The target was an Fe-S oxidoreductase from Bacillaceae.

Target sequence: MIIEMDEESKKWIVSKGDQVTIKNLDVKACCAPGVQELIALPGKPKTLNHYSQITSDQVSFYIHKNVRKKGKVILTLSGIPFLKSLSVKLQ

Starting nanobody, numbered sequentially rather than by an antibody scheme: QVQLQESGGGLVQPGGSLRLSCAASGLIYSMNYLSWYRQAPGKERELVATTLLILDETQYADSVKGRFTISRDNAKNTVSLQMNSLKPEDTAVYYCNLYRNSSSIKKHYWGQGTQVTVSS

All structures and binding effects here were computed rather than measured, and they may be mistaken.

## Step 1

The first variant combined p.Leu27Arg, p.Tyr33Phe, p.Tyr99His and p.Ser102Arg. Binder Leu27 had touched target Ala29, Tyr99 had rested on target Gly79 and Ile80, and Ser102 had hydrogen-bonded to target Glu37. Binder Tyr33 had lain against target Gly79, Ile80 and Leu83, hydrogen-bonding to Ser85 and the Leu83 backbone.

Predicted affinity fell sharply relative to the starting design, which remained the incumbent, or best design so far. No reliable pose emerged. Phenylalanine lacks tyrosine's hydroxyl, so lost hydrogen bonds were one possible cause.

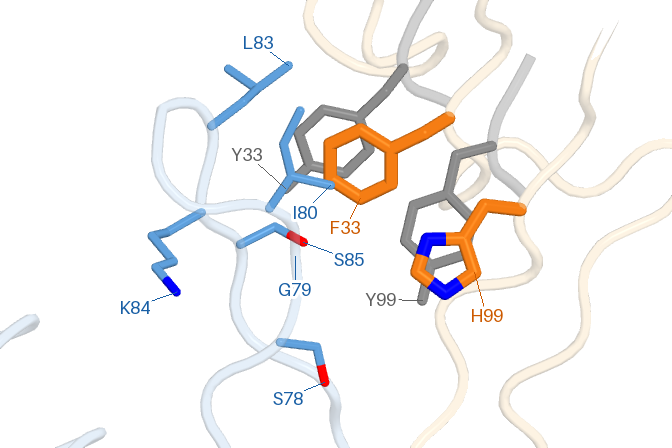
Binder replacements p.Tyr33Phe and p.Tyr99His near target Gly79, Ile80, Leu83 and Ser85, with old side chains gray, new ones orange and target residues blue. Each close-up shows one of several predicted models, with close polar atoms joined by dashes; only those that persist from model to model count as bonds in the text.

## Step 2

Next came p.Ser35Arg, p.Ile54Val, p.Gln59Asp and p.Ser103Asp. Binder Ile54 had contacted target Leu41, and Gln59 target Phe82 and Leu83. The two serines had only grazed target Ile80 and Val88, respectively.

The predicted verdict was strongly detrimental, and the binder could not be placed with confidence. Three new charges beside greasy residues may have been costly, since charged groups resist giving up their water.

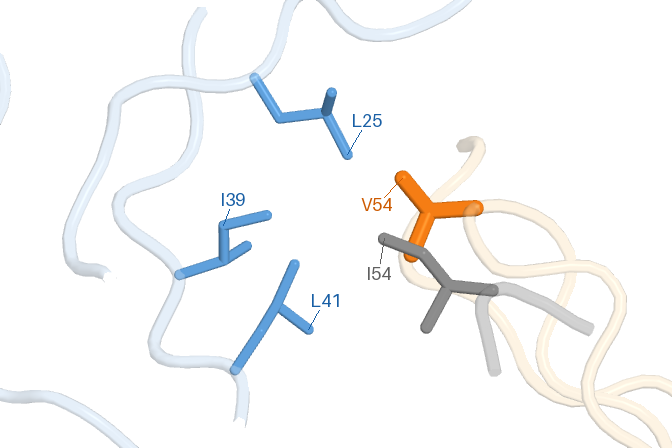
Binder p.Ile54Val with target Leu25, Ile39 and Leu41.

## Step 3

The single replacement p.Tyr29Leu changed a CDR1 ring that had leaned on target Val27.

Predicted affinity came out about even, and the incumbent stayed. Binder Leu29 made no lasting contact with the target, suggesting that the ring's contact had contributed little.

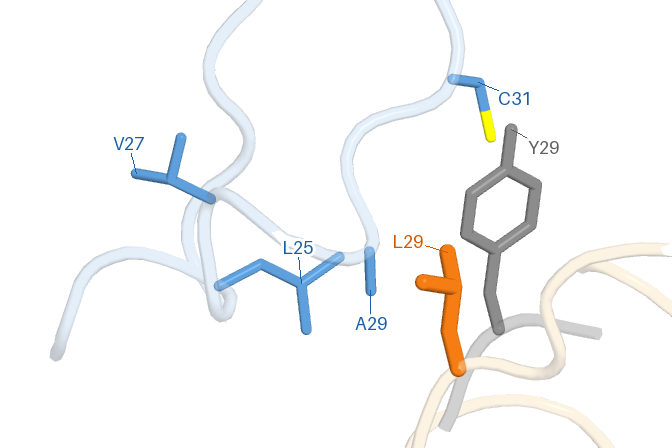
Binder p.Tyr29Leu with target Leu25, Val27 and Ala29.

## Step 4

This step joined p.Ser30Met, p.Tyr33Asp, p.Thr50Phe and p.Leu55Ile. Binder Ser30 had brushed target Leu25, and Leu55 had met target Pro42. Binder Tyr33 and Thr50 had both sat against target Ile80 and Leu83.

The variant was a far weaker predicted binder than the incumbent, with no dependable pose. Aspartate would have put a charge on that nonpolar patch and phenylalanine could have crowded it, though neither was tested alone.

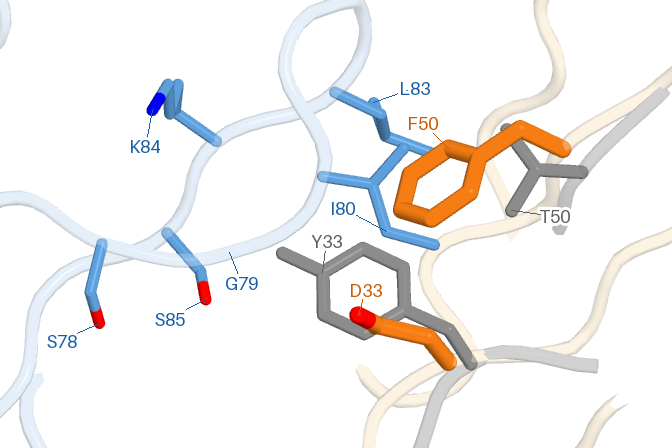
Binder p.Tyr33Asp and p.Thr50Phe, laid onto the earlier design's pose, near target Ile80, Leu83 and Ser85.

## Step 5

The lone replacement p.Met31Asn shortened a CDR1 side chain that had touched target Ile39.

Predicted affinity rose, and the variant became the incumbent. Binder Asn31 lay against target Leu25 instead. In CDR3, Asn101 gained packing with target Ser78, while Ser103 hydrogen-bonded to the target's Val88 backbone and touched Lys89. The smaller residue may have let the binder settle differently, helping a distant loop.

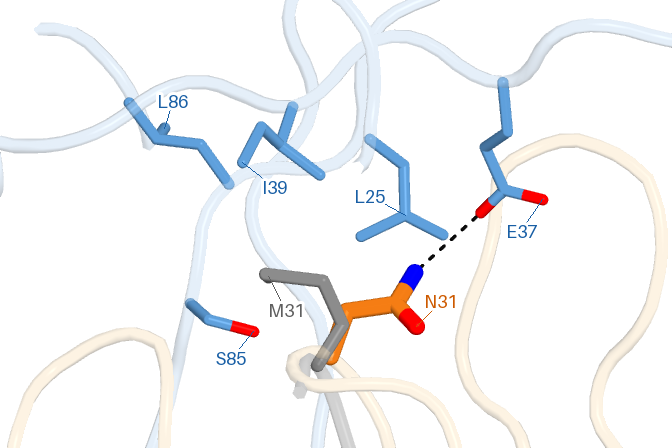
Binder p.Met31Asn with target Leu25, Glu37 and Ile39.

## Step 6

The Asn31 design received p.Thr50Trp, p.Thr51Asp, p.Leu55Gln and p.Ser103Asn. Binder Thr50 had adjoined target Ile80 and Leu83, with Thr51 just reaching Leu83. Binder Leu55 had nestled against target Trp12, Pro42 and Ser85, and Ser103 had engaged target Val88 and Lys89.

The set was predicted to be severely detrimental and gave no trustworthy pose. Tryptophan may have been too bulky, and glutamine too polar for leucine's largely hydrophobic site.

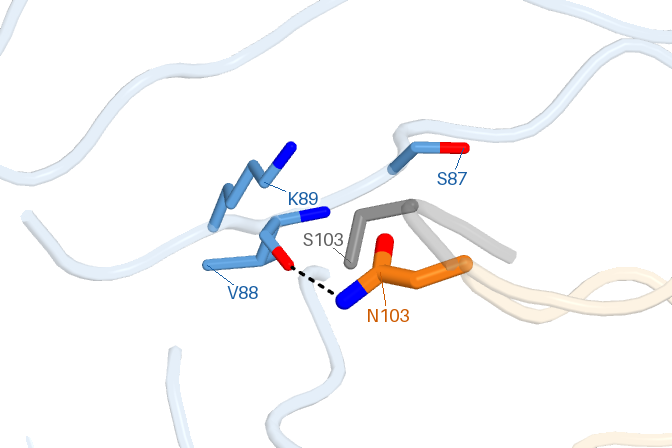
Binder p.Ser103Asn with target Ser87, Val88 and Lys89.

## Step 7

The replacements were p.Tyr29Ile, p.Thr50Ser, p.Leu55Phe and p.Ser103Asp. Binder Tyr29 had rested on target Leu25, Thr50 on target Ile80 and Leu83, and Leu55 on target Trp12, Pro42 and Ser85. Binder Ser103 had bonded to the target's Val88 backbone.

Predicted affinity came out far behind the incumbent's, and the pose was uncertain. Aspartate cannot ordinarily donate a hydrogen bond as serine does, and phenylalanine may have fitted leucine's space poorly, but the cause remained unresolved.

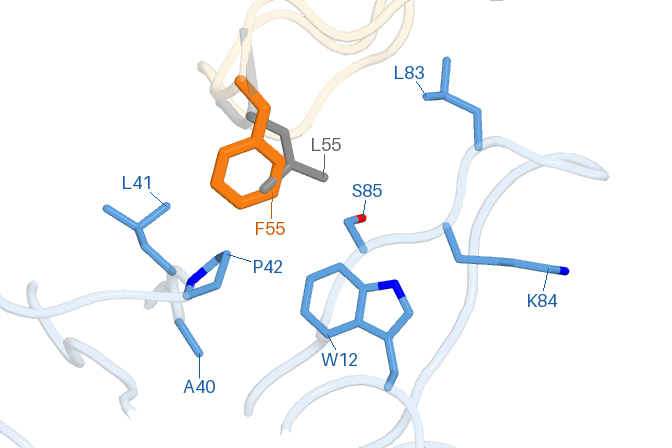
Binder p.Leu55Phe with target Trp12, Pro42 and Ser85.

## Step 8

This variant carried p.Thr50Arg, p.Leu52Gln, p.Asn101Ala and p.Ser103Thr. Binder Thr50 and Leu52 had both contacted target Leu83. Binder Asn101 had hydrogen-bonded to target Ser78, and Ser103 to the target's Val88 backbone.

It was expected to bind much more weakly than the incumbent, and no convincing pose appeared. Plausibly, arginine and glutamine made a poor cover for the target's leucine, while alanine gave up a side-chain hydrogen bond.

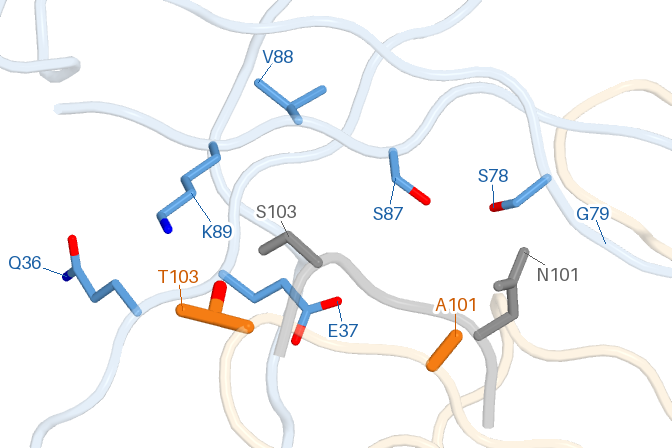
Binder p.Ser103Thr and p.Asn101Ala, laid onto the earlier design's pose, near target Ser78, Val88 and Lys89.

## Step 9

Here p.Thr50Gly accompanied p.Ile54Phe, p.Asn101Gln and p.Ser102Arg. Binder Thr50 had met target Ile80 and Leu83, and Ile54 target Ile39 and Leu41. Binder Asn101 and Ser102 had hydrogen-bonded to target Ser78 and Glu37, respectively.

Predicted affinity fell below the incumbent's. Binder Gly50 scarcely reached its neighbors, and Phe54 traded target Leu41 for Leu25. Binder Gln101 kept the bond to target Ser78 and added one to the Gly79 backbone, but Arg102 touched target Glu37 without a salt bridge. Losses elsewhere, including binder Glu57's salt bridge to target Lys16, probably outweighed new contacts around target Pro81 and Phe82.

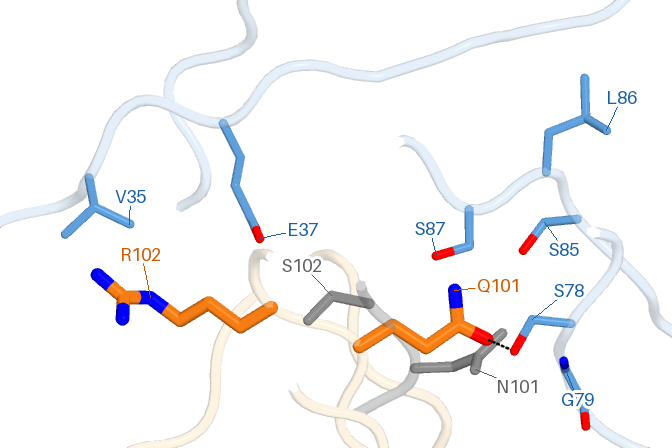
Binder p.Asn101Gln and p.Ser102Arg with target Glu37, Ser78 and Gly79.

## Step 10

The next set was p.Ser30Asn, p.Tyr33Met, p.Glu57Asp and p.Asn101Ser. Binder Ser30 had skimmed target Leu25, and Glu57 had paired with target Lys16. Binder Tyr33 had hydrogen-bonded to target Leu83 and Ser85, and Asn101 to target Ser78.

The computed verdict was heavily detrimental, with no credible pose. Methionine offered neither ring nor hydroxyl, and the shorter aspartate and serine may have fallen short of their partners.

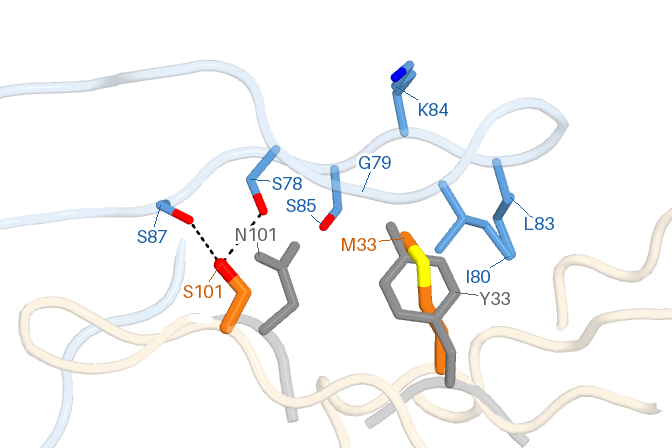
Binder p.Tyr33Met and p.Asn101Ser with target Ser78, Ile80, Leu83 and Ser85.

## Step 11

This step tried p.Asn31Tyr, p.Asn101Leu, p.Ser104Met and p.Lys106Asp. Binder Asn31 had touched target Leu25, Asn101 and Lys106 had hydrogen-bonded to target Ser78, and Ser104 had grazed target Glu37.

Predicted affinity came out behind the incumbent's. Binder Tyr31 and Asp106 found no stable partners, and Leu101 touched target Ser78 without bonding. Binder Met104 lay along target Val35 to Glu37, while Ser103 left target Val88 and Lys89 for the Gln36 and Leu38 backbone. CDR3 had apparently shifted, and its new contacts seemed not to repay the losses.

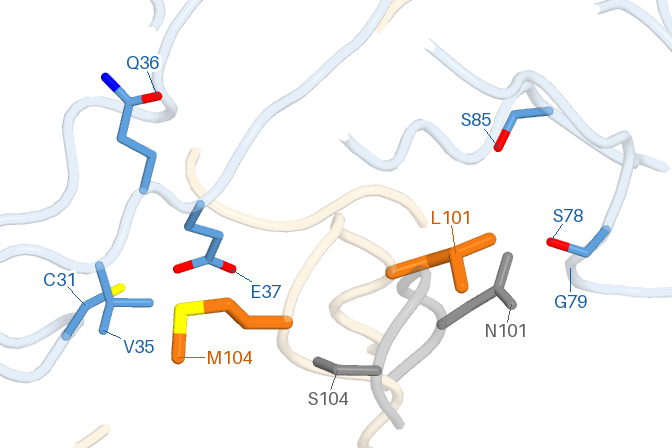
Binder p.Asn101Leu and p.Ser104Met with target Val35, Gln36, Glu37 and Ser78.

## Step 12

The replacement p.Tyr29Leu returned, now in the Asn31 design, where binder Tyr29 had contacted target Leu25.

The variant was a roughly equivalent predicted binder and was not kept. Binder Leu29 preserved the contact. Together with step 3, this suggested that the position did not need an aromatic ring.

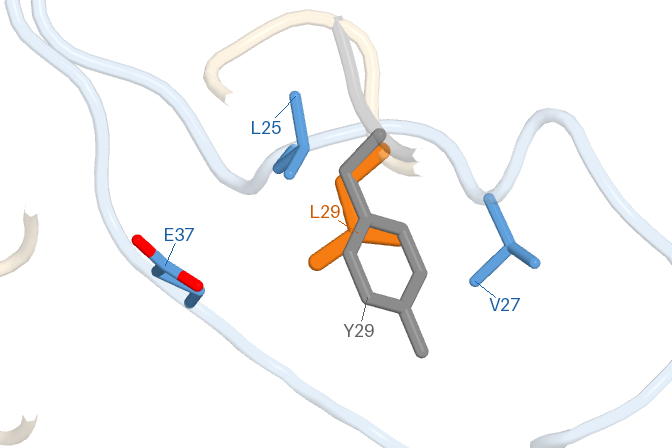
Binder p.Tyr29Leu with target Leu25, Val27 and Glu37.

## Step 13

With p.Tyr99Phe, a hydroxyl was removed from the CDR3 ring that had covered target Gly79 and Ile80.

Predicted affinity stayed level, leaving the incumbent in place. Binder Phe99 covered the same residues, so the ring probably did the work. Glycine has no side chain, which lets a flat ring approach the backbone closely.

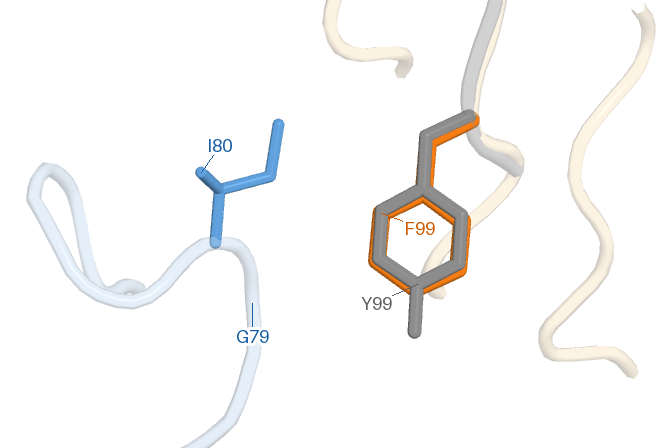
Binder p.Tyr99Phe with target Gly79 and Ile80.

## Step 14

This variant brought together p.Leu34Met, p.Leu53Glu, p.Ser103Ala and p.Ser104Tyr. Neither binder leucine had held a steady target contact. Binder Ser103 had bonded to the target's Val88 backbone and touched Lys89, while Ser104 had brushed target Glu37.

The predicted verdict was beneficial, and all four replacements entered the new incumbent. Binder Glu53 formed a salt bridge with target Lys28, and Tyr104 lay against target Lys89 while hydrogen-bonding to the Leu90 backbone. Binder Ala103 kept only the Lys89 contact, and Met34 still made none.

In CDR1, binder Ile28 and Ser30 gained backbone hydrogen bonds to target Lys28 and Asp26, respectively, although Ser102 lost its bond to target Glu37. Lysine offers both a charged tip for a carboxylate and a nonpolar stem for a ring, so Glu53 and Tyr104 were plausible contributors, but neither was isolated.

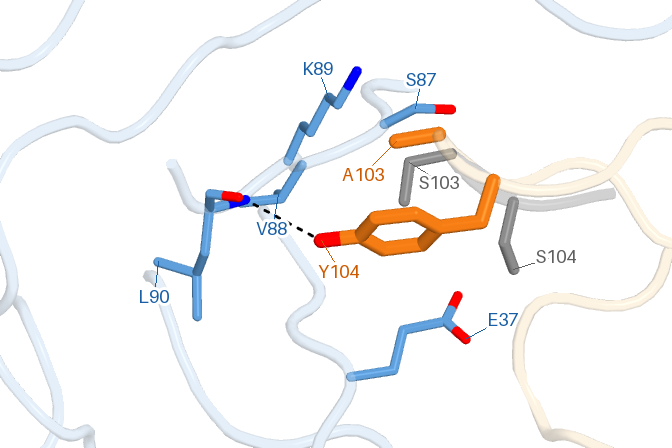
Binder p.Ser103Ala and p.Ser104Tyr with target Val88, Lys89 and Leu90.

## Step 15

The charge reversal p.Glu57Arg altered a CDR2 residue that had formed a salt bridge with target Lys16 and touched Leu83.

Predicted affinity came out about even, so Glu57 stayed. Binder Arg57 retained the Leu83 contact without the bridge. Binder Glu53 lost packing with target Lys28, and Leu55 with target Trp12. The bridge evidently added little, perhaps because water competed for both charges.

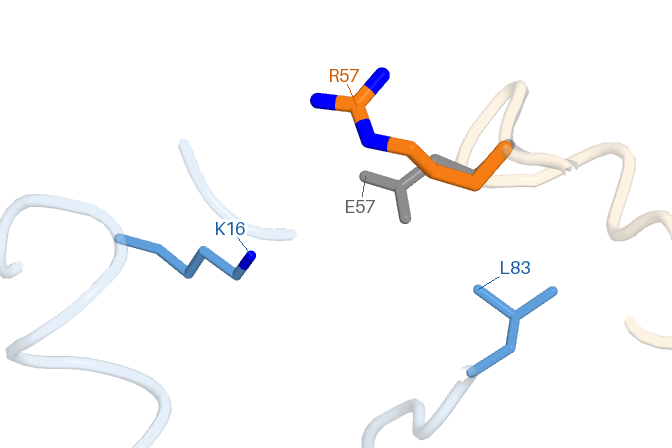
Binder p.Glu57Arg with target Lys16 and Leu83.

## Step 16

The single replacement p.Leu52Trp enlarged a CDR2 side chain that had rested on target Leu83.

The variant was a far weaker predicted binder than the incumbent. Binder Trp52 reached target Leu41 and Ser85 as well as Leu83. However, binder Ile28 lost its backbone bond and packing with target Lys28, and Tyr29 left target Leu25. The large ring probably pushed the binder out of register, gaining local contacts at CDR1's expense.

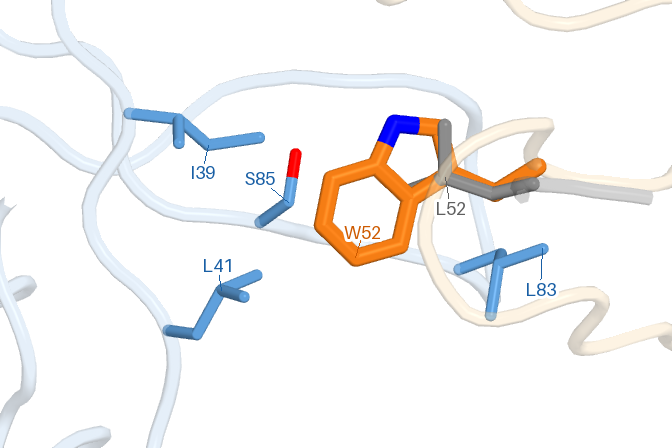
Binder p.Leu52Trp with target Leu41, Leu83 and Ser85.

## Step 17

The replacements were p.Gly26Asn, p.Tyr29Arg, p.Tyr33Phe and p.Glu57Gln. Binder Gly26 had skimmed target Ala29 and Cys30, Tyr29 had contacted target Leu25 and Val27, and Glu57 had paired with target Lys16. Binder Tyr33 had both packed and hydrogen-bonded around target Leu83 and Ser85.

Predicted affinity fell steeply relative to the incumbent. Binder Phe33 kept its packing but lost its hydrogen bonds. Binder Asn26 had no steady partner, Arg29 kept only target Val27, and Gln57 only target Leu83. CDR1's backbone bonds to target Asp26 and Lys28 also vanished. Given step 15, these CDR1 losses seemed likelier causes than the missing salt bridge.

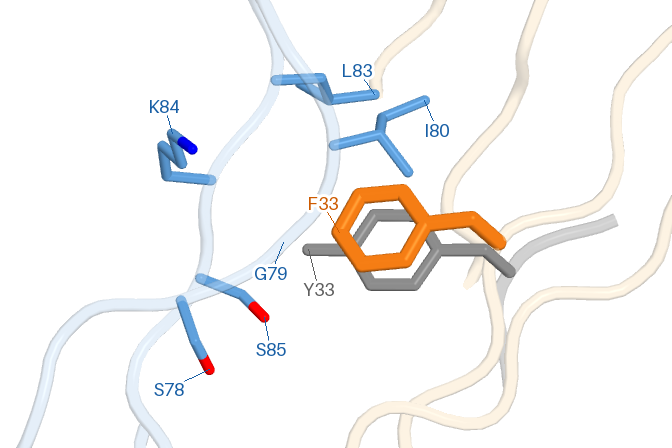
Binder p.Tyr33Phe with target Gly79, Ile80, Leu83 and Ser85.

## Step 18

This step combined p.Asn31Met, p.Arg100Asn, p.Ala103Ser and p.Tyr104Arg. Binder Asn31 had touched target Leu25, and Arg100 had formed a salt bridge with target Glu37. Binder Ala103 and Tyr104 had both met target Lys89, with Tyr104 also bonding to the Leu90 backbone.

The predicted verdict was detrimental, and the incumbent stood. Binder Met31 returned to target Ile39, and Ser103 regained the bond to target Val88. However, binder Asn100 lost the salt bridge, Arg104 merely grazed target Val35 and Gln36, and Ser30 lost its bond to target Asp26. Weaker anchoring of both loops was the likely reason.

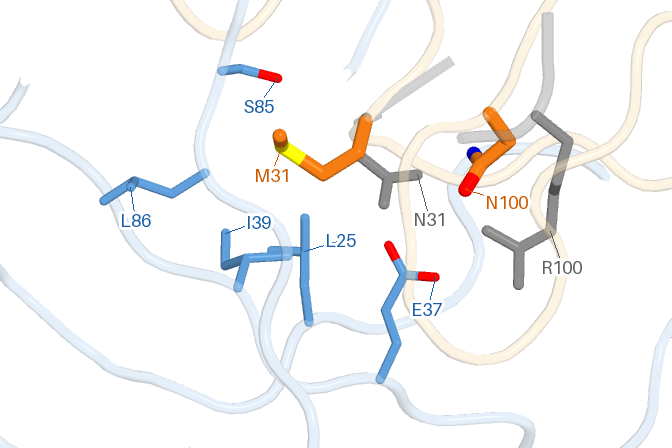
Binder p.Asn31Met and p.Arg100Asn with target Leu25, Glu37 and Ile39.

## What the predictions favored

The best design came from step 14 and carried p.Met31Asn, p.Leu34Met, p.Leu53Glu, p.Ser103Ala and p.Ser104Tyr. It was predicted to bind far better than the starting nanobody, with a moderately confident modelled interface.

Final sequence: QVQLQESGGGLVQPGGSLRLSCAASGLIYSNNYMSWYRQAPGKERELVATTLEILDETQYADSVKGRFTISRDNAKNTVSLQMNSLKPEDTAVYYCNLYRNSAYIKKHYWGQGTQVTVSS

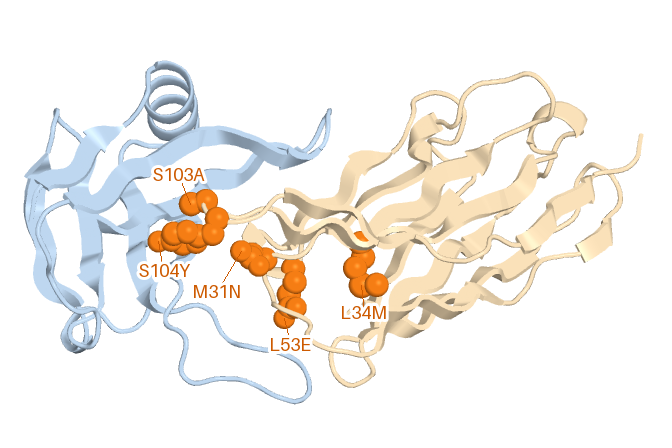
The whole final complex, with the target pale blue, the binder pale orange and side chains that differ from the start as orange spheres.

Around target Gly79, Ile80, Leu83 and Ser85, the predictions favored binder Tyr33, with its ring and hydroxyl, beside modestly sized Thr50 and Leu52. Every variant altering these residues lost ground, although only position 52 was changed alone. Either tyrosine or phenylalanine served at binder position 99. The aliphatic binder residues Ile54 and Leu55 covered target Leu41, Trp12 and Pro42.

Along target Leu25 to Lys28, the predictions favored asparagine over methionine at binder position 31, a CDR1 backbone able to hydrogen-bond, and an acidic residue at position 53. In CDR3, the favored design placed Arg100 by target Glu37, hydrogen-bonding Asn101 and Lys106 by target Ser78, and Tyr104 against target Lys89. Support for binder position 53 and these CDR3 choices came only from combined replacements.

Binder position 29 tolerated leucine, and position 57 either charge. The predictions argued most directly against tryptophan at position 52, and more tentatively against new charges on the target's Ile80 and Leu83 patch or any change that pulled CDR1 away from target Asp26 and Lys28.